# Nanobody variants against a Poribacteria YlxR domain-containing protein

A lone tryptophan marked one end of the site on the target, a YlxR domain-containing protein from a Poribacteria bacterium. It sat on a helix of mixed nonpolar and charged residues, beside an exposed strand. All structures and binding effects described here were model predictions, and experiments might show otherwise.

Target sequence: MKLLKDVIRTCIGCRGKFSQKTLLRFVCQKNETLRIDNRRRLHGRGAYVCRSQPCIQKAFKAPRRINSLLRVQLTNEVIEPFEKVLLQWTEKSAGTTGKKEELS

Starting nanobody: EVQLVESGGGVVQPGGSLRLSCAASGFTVSDSYMYWYRQAAGIERELIAAITSSGRITYVDSVKGRFTISRDNSENTMYLQMNSLRAEDTGLYYCATLRPEDEYTLRLYWGQGTLVTVSS

Predicted starting complex, target first:
Amino acid sequence: MKLLKDVIRTCIGCRGKFSQKTLLRFVCQKNETLRIDNRRRLHGRGAYVCRSQPCIQKAFKAPRRINSLLRVQLTNEVIEPFEKVLLQWTEKSAGTTGKKEELS
Amino acid sequence: EVQLVESGGGVVQPGGSLRLSCAASGFTVSDSYMYWYRQAAGIERELIAAITSSGRITYVDSVKGRFTISRDNSENTMYLQMNSLRAEDTGLYYCATLRPEDEYTLRLYWGQGTLVTVSS
Repeated sequence: MKLLKDVIRTCIGCRGKFSQKTLLRFVCQKNETLRIDNRRRLHGRGAYVCRSQPCIQKAFKAPRRINSLLRVQLTNEVIEPFEKVLLQWTEKSAGTTGKKEELS
Repeated sequence: EVQLVESGGGVVQPGGSLRLSCAASGFTVSDSYMYWYRQAAGIERELIAAITSSGRITYVDSVKGRFTISRDNSENTMYLQMNSLRAEDTGLYYCATLRPEDEYTLRLYWGQGTLVTVSS
């Protein structure tokens, strides 16, 4: 384990590569529970997206990709409502800082 | 506390009809994403019908034209009218709803299911 090296992840919205600390992670537990995992405490496959409305909206136009990344079989009717949860979360965070966390 | 209780399952001959009910408590059906799933033996649960909080309805192709989802706000109950039943419709039918568990989490909640058997 290299403690000084940041983990780089791809935003599923814009396809850019960023430190995972600056991205929003979400998971699906037991094929039933969609959850934001900001502190990266939850095991399993995660999907990553920029903490921005355009990236979140673009990501949720491709629900099959979300299913593939999370290794789940959710329909869009279940995935689509979760977009609002992510947008609301980023809106609330924007009220405090409104920016990705800087690394140094 | 979220609860969903299905009823109306039973044994019916091919071509027959059944009406399933999903009585809800702890939330308002008319404001919620509501779903019907079914599970045949040896198969994963499959979505068959959905109604969104805005009232948009979706059916899978295998039930389209035969099944009708509806809800009754005064009874806080969702229904599935099943017509022209076939042997392949046999299975355990579940209603489900997608609810916030907290500000970070959406979770599917399920009823216990009601059994539909289509046999001669």

Residues are numbered sequentially along each chain, not by an antibody scheme. In the starting design, the first lead, CDR3 paired backbone to backbone with the target's E32, L34 and I36, while all three CDRs met the helix running from E77 to K92. Every change was made in the binder, on the current lead.

1. Y33F/E103Y altered a CDR1 tyrosine that rested on the target's P81 and a CDR3 glutamate that formed a salt bridge with its K92. The pair was predicted to be strongly deleterious, and no reliable binding pose emerged. Loss of the charge pair was a plausible cause, though the missing hydroxyl at 33 could not be excluded.

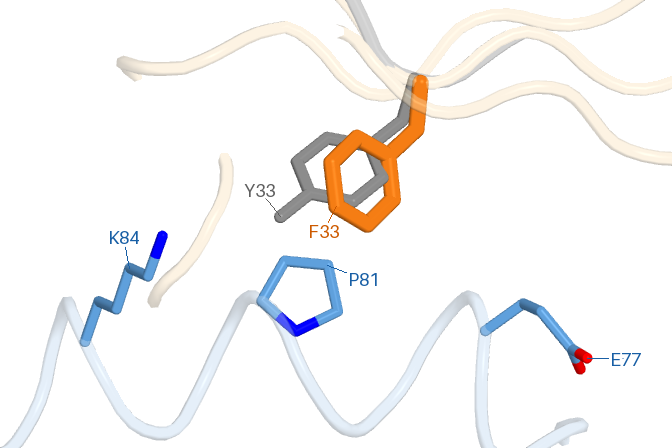
Y33F is overlaid on the earlier pose, with the old side chain gray, the new one orange and target residues E77, P81 and K84 blue. In every panel, a dashed line is a polar contact in that particular model; the discussion ignores those that don't recur across predictions.

2. L108Y replaced a CDR3 leucine that shared a backbone hydrogen bond with the target's E32 and lay against E32 and V78. It was expected to reduce affinity sharply. The binder could not be placed with confidence, perhaps because the ring was too large for the space between strand and helix.

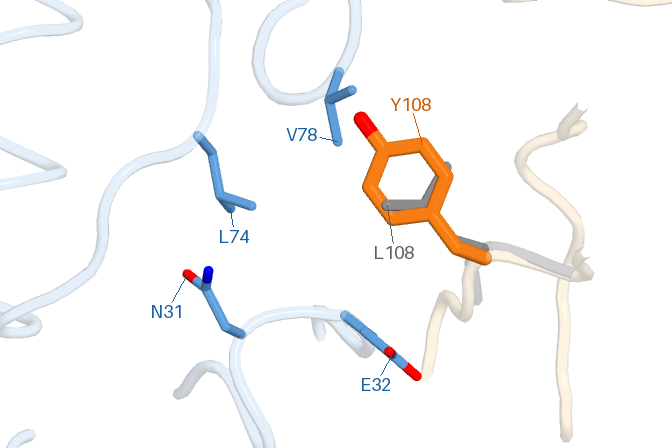
L108Y is superimposed on the earlier pose near target residues E32, L74 and V78.

3. In CDR2, A50R put arginine in place of an alanine nestled against the target's E77. A large loss of affinity was predicted, with no dependable pose. Although the charges were complementary, there was probably too little room for so long a side chain.

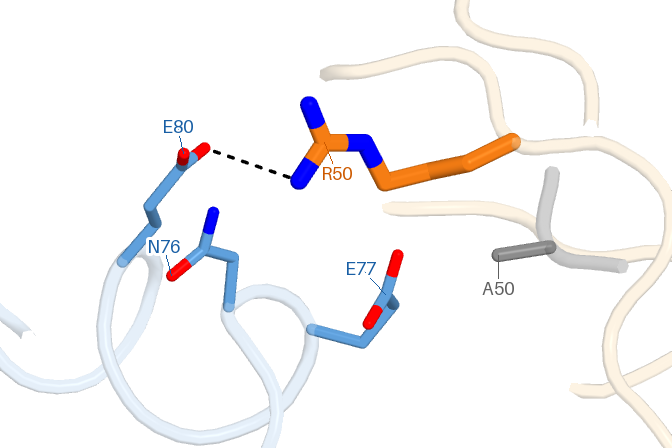
A50R is shown with target residues N76, E77 and E80.

4. E101Q neutralized a CDR3 glutamate that formed a salt bridge with the target's R35. The change was predicted to be beneficial, and this variant became the current lead. The glutamine only grazed the target's T33 and R35, so the contacts did not explain the gain, but the bridge appeared dispensable.

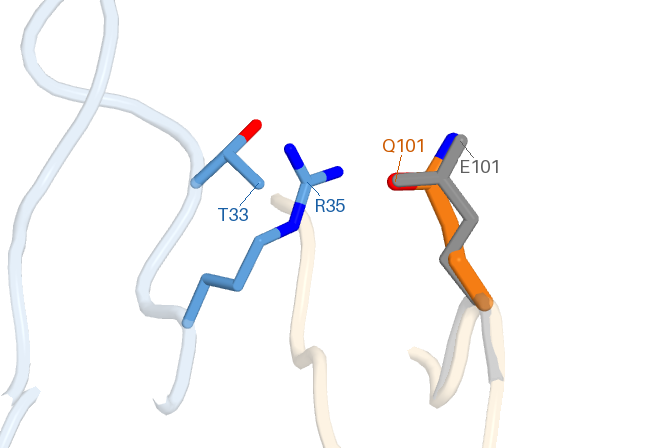
E101Q appears beside target residues T33 and R35.

5. T52Y enlarged a CDR2 threonine that had no lasting contact with the target. Affinity was expected to fall steeply, and the complex had no well-defined arrangement. The ring seemed poorly tolerated in this particular sequence, for reasons the contacts did not reveal.

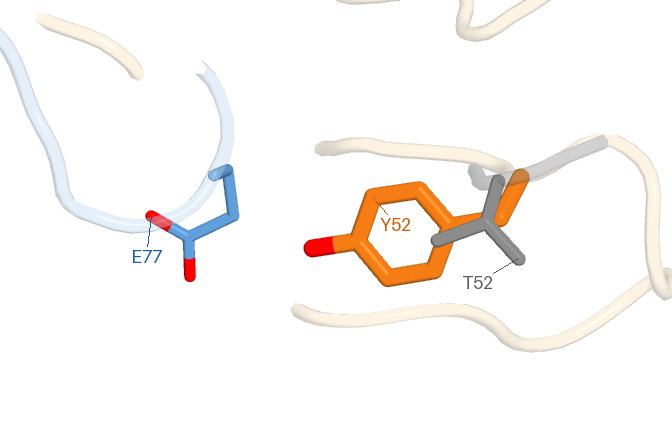
T52Y is laid over the earlier pose next to target residue E77.

6. Y35H/Y104F changed two tyrosines. In CDR1, Y35 hydrogen-bonded to the backbone of the target's E77 and touched E77 and V78; in CDR3, Y104 paired with the backbone of the target's I36 and leaned on I36 and W89. The variant was predicted to be deleterious. F104 kept its contacts, whereas H35 retained only the packing against E77, which made the shorter ring at 35 the likelier cause.

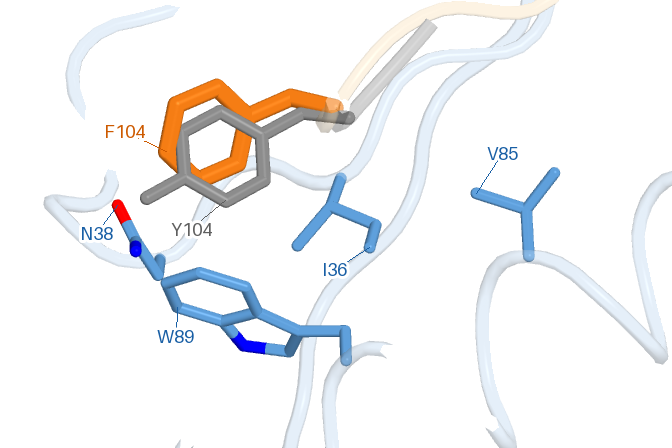
Y104F is drawn among target residues I36, V85 and W89.

7. Q101E/E103D restored the acid at 101, where glutamine brushed the target's T33 and R35, and shortened the glutamate paired with its K92. Together they were expected to reduce affinity greatly. D103 still formed the salt bridge, while E101 found no stable partner, leaving the size of the loss unexplained.

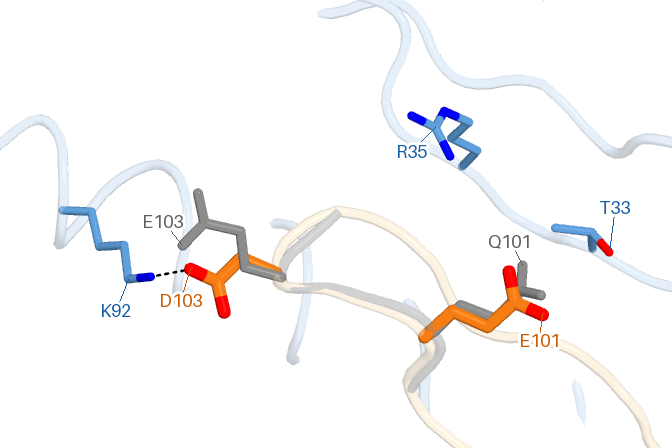
Q101E and E103D are shown with target residues T33, R35 and K92.

8. R56K/T105W exchanged the CDR2 arginine that formed a salt bridge with the target's E80 and the CDR3 threonine hydrogen-bonded to its R35. The predicted effect was deleterious. K56 lost the bridge, while W105 lay against the target's Q29 and R35 and hydrogen-bonded to T33. The binder's Y35 and L98 also left the target's V78, and L106 lost its backbone bond, suggesting that the new contacts came at the expense of the central fit.

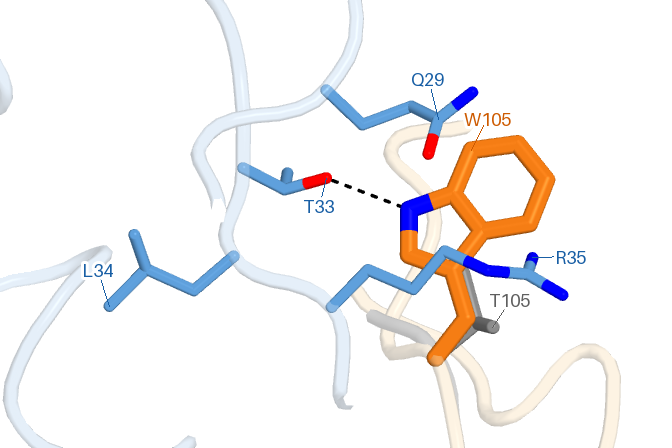
T105W appears with target residues Q29, T33 and R35.

9. T52Y/S53D/Q101E/D102N changed two residues in CDR2 and two in CDR3. Of these, only Q101 reached the target in the current lead, lightly, at T33 and R35. The combination was expected to enhance affinity and was carried forward. Y52 packed against the target's E77 and hydrogen-bonded to E80, and E101 regained its bridge to R35; D53 and N102 skimmed the target's K84 and R35, respectively. Since T52Y alone had fared badly, its effect apparently depended on the accompanying changes, and none could be credited individually.

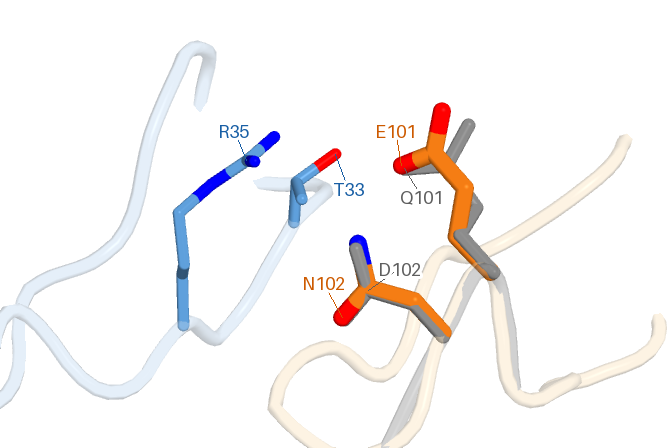
Q101E and D102N are drawn beside target residues T33 and R35.

10. Y35V/Y52W/L106Y/L108D altered both tyrosines on the target's E77 and two CDR3 leucines bonded to its strand. L106 paired with the backbone of the target's L34 and set its side chain against P81, F82 and V85. The set was predicted to be severely deleterious and gave no trustworthy pose. Crowding at 106 and an acid at 108 beside the target's E32 were both plausible causes.

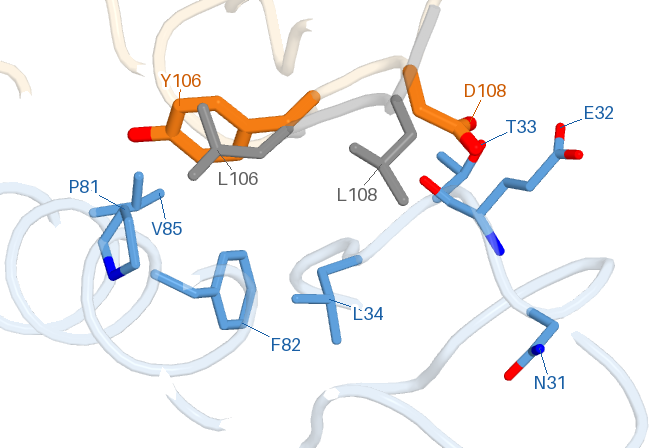
L106Y and L108D are overlaid on the earlier pose with target residues E32, L34, P81, F82 and V85.

11. E101W/L106D replaced the glutamate bridging to the target's R35 and the leucine on its P81, F82 and V85. Affinity was expected to drop substantially, and the binder's position was uncertain. Burying a carboxylate in that nonpolar patch was probably costly, though the tryptophan may have contributed.

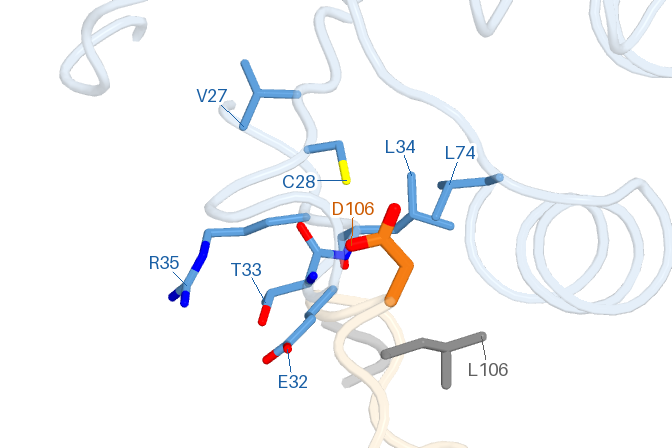
L106D is superimposed on the earlier pose near target residues T33, L34 and R35.

12. Y52K substituted lysine for the tyrosine that touched the target's E77 and hydrogen-bonded to E80. It was predicted to be deleterious. K52 formed a salt bridge with that same E80, but the binder's R56 lost its own. The change seemed merely to trade one bridge for another while giving up the ring's packing.

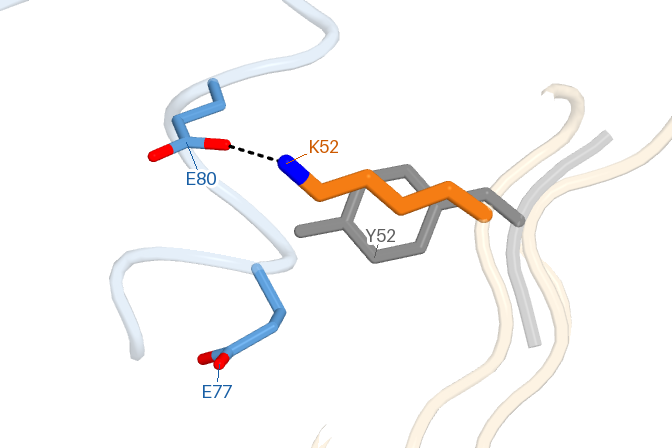
Y52K is shown with target residues E77 and E80.

13. E103W/T105D/L106V/R107K reworked CDR3, where E103 paired with the target's K92, T105 rested on R35, L106 covered the nonpolar patch, and R107 grazed E32 and T33. The variant was expected to reduce affinity markedly. No convincing pose remained; the lost salt bridge and a shorter side chain at 106 were reasonable suspects, but could not be separated.

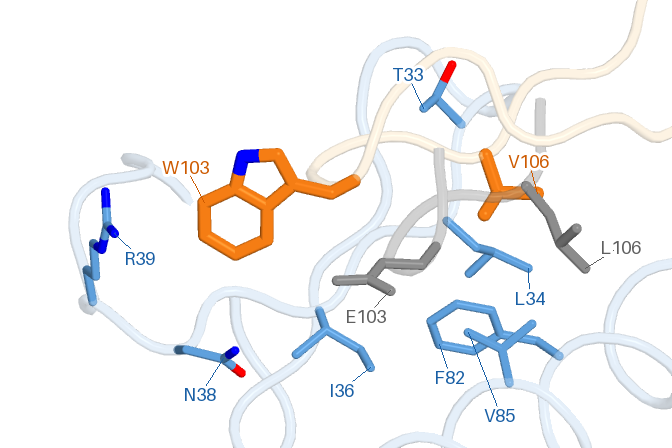
L106V and E103W are laid over the earlier pose with target residues L34, I36, F82 and V85.

14. E101L/Y104E removed the acid paired with the target's R35 and introduced one in place of the tyrosine on its I36 and W89. Predicted to be beneficial, this variant became the current lead. L101 made no persistent contact. E104 preserved the backbone bond and packing and added a hydrogen bond to the target's W89, presumably at the indole NH, while framework Y37 gained packing and a hydrogen bond with the target's T75. These bonds may have helped, although neither change was tested alone.

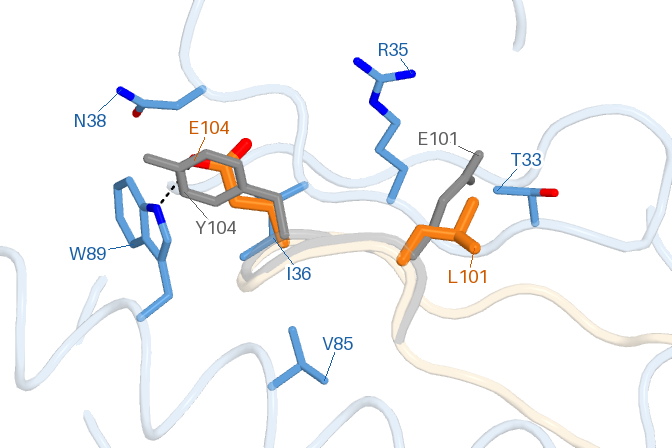
Y104E and E101L appear with target residues R35, I36 and W89.

15. S30R/D53S/L101E/E104Y combined a change at a noncontacting CDR1 serine with three reversions. D53 had skimmed the target's K84, L101 had no steady partner, and E104 bonded to the target's I36 and W89. The predicted result was strongly deleterious. R30 and S53 made no stable contacts, the hydrogen bond to W89 disappeared, and the binder's Y37 lost its packing. E101 recovered the bridge to the target's R35, which apparently could not compensate.

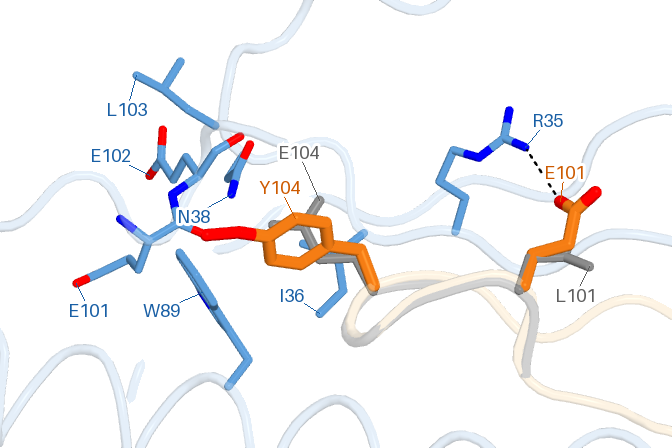
E104Y and L101E are drawn with target residues R35, I36 and W89.

16. Y52M put a flexible, nonpolar side chain in place of the ring contacting the target's E77 and E80. It was predicted to be about neutral, and the current lead was kept. M52 lay against the target's E77 and P81; the binder's T58 gained a hydrogen bond to E77, while Y37 lost its hold on T75. The tyrosine's hydrogen bond thus seemed replaceable when packing was maintained.

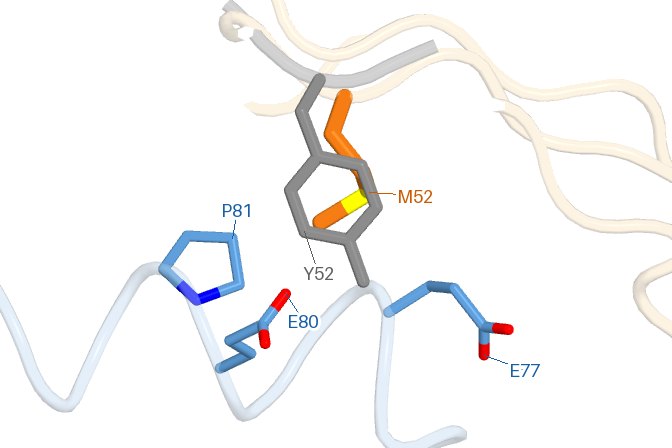
Y52M is shown beside target residues E77, E80 and P81.

17. Y35P/D53E/L98I/L108I changed the tyrosine on the target's E77 and V78, the aspartate near K84, and two CDR3 leucines on V78, of which L98 also touched P81. A major reduction in affinity was expected, and no pose was reliable. Proline may have distorted the binder's strand, and branched isoleucines may have fitted poorly, but the individual effects were unresolved.

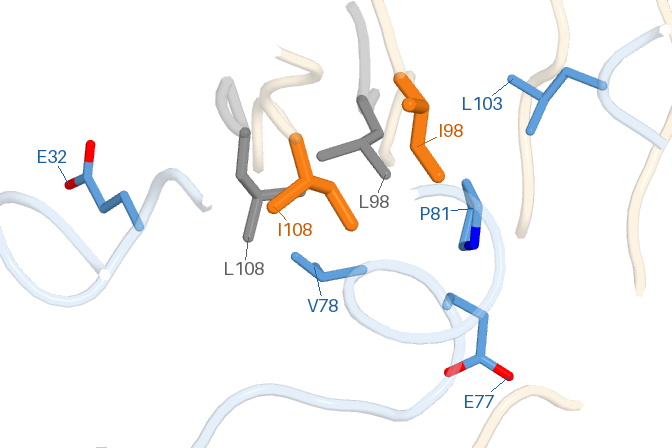
L98I and L108I appear with target residues E32, V78 and P81.

18. Y52A/L98A/E103I/E104Y trimmed two side chains covering the target's helix from E77 to P81 and replaced the glutamates bonded to its K92 and W89. The variant was predicted to be deleterious. A52 lost contact and A98 scarcely reached the target's P81, while I103 and Y104 packed against W89 without the former side-chain bonds. The binder's Y33 and T58 gained contacts with the target's E80 and E77, respectively, but Y37 left T75. The gains probably fell short of the losses.

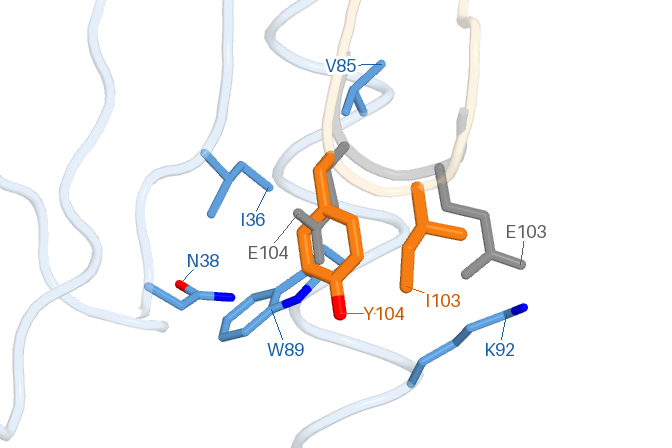
E104Y and E103I are drawn with target residues I36, W89 and K92.

The best design overall was variant 14, which differed from the start by T52Y/S53D/E101L/D102N/Y104E. Its interface was modelled with confidence, and its predicted binding was far better than that of the starting nanobody.

Final sequence: EVQLVESGGGVVQPGGSLRLSCAASGFTVSDSYMYWYRQAAGIERELIAAIYDSGRITYVDSVKGRFTISRDNSENTMYLQMNSLRAEDTGLYYCATLRPLNEETLRLYWGQGTLVTVSS

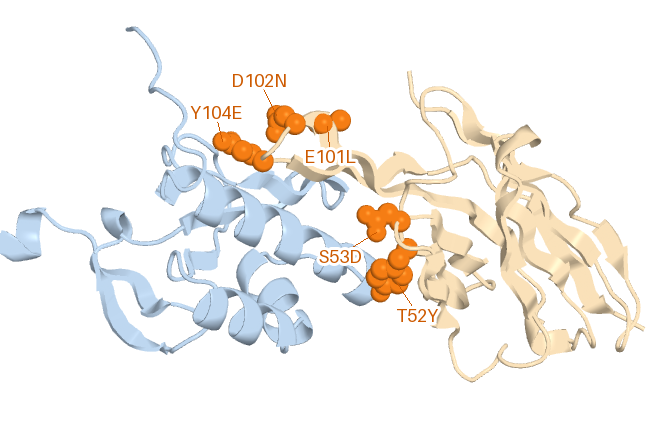
The whole final complex is shown with the target pale blue, the binder pale orange and the side chains that differ from the start as orange spheres.

The predictions favored a CDR3 whose backbone at 104, 106 and 108 paired with the target's I36, L34 and E32, with leucines at 98, 106 and 108 covering the target's V78, P81, F82 and V85. At one end of the helix they favored binder glutamates at 103 and 104, facing the target's K92 and W89. At the other, around the target's E77 and E80, they favored tyrosine at binder position 35, a small residue at 50, arginine at 56 and, given suitable neighbors, tyrosine or methionine at 52. Position 101 needed no charge. Many of these preferences rested on combined changes and remained tentative. The predictions argued against bulk at 50 or 108, acids in place of the core leucines, and positive charges at 50 or 52, however attractive the nearby glutamates looked.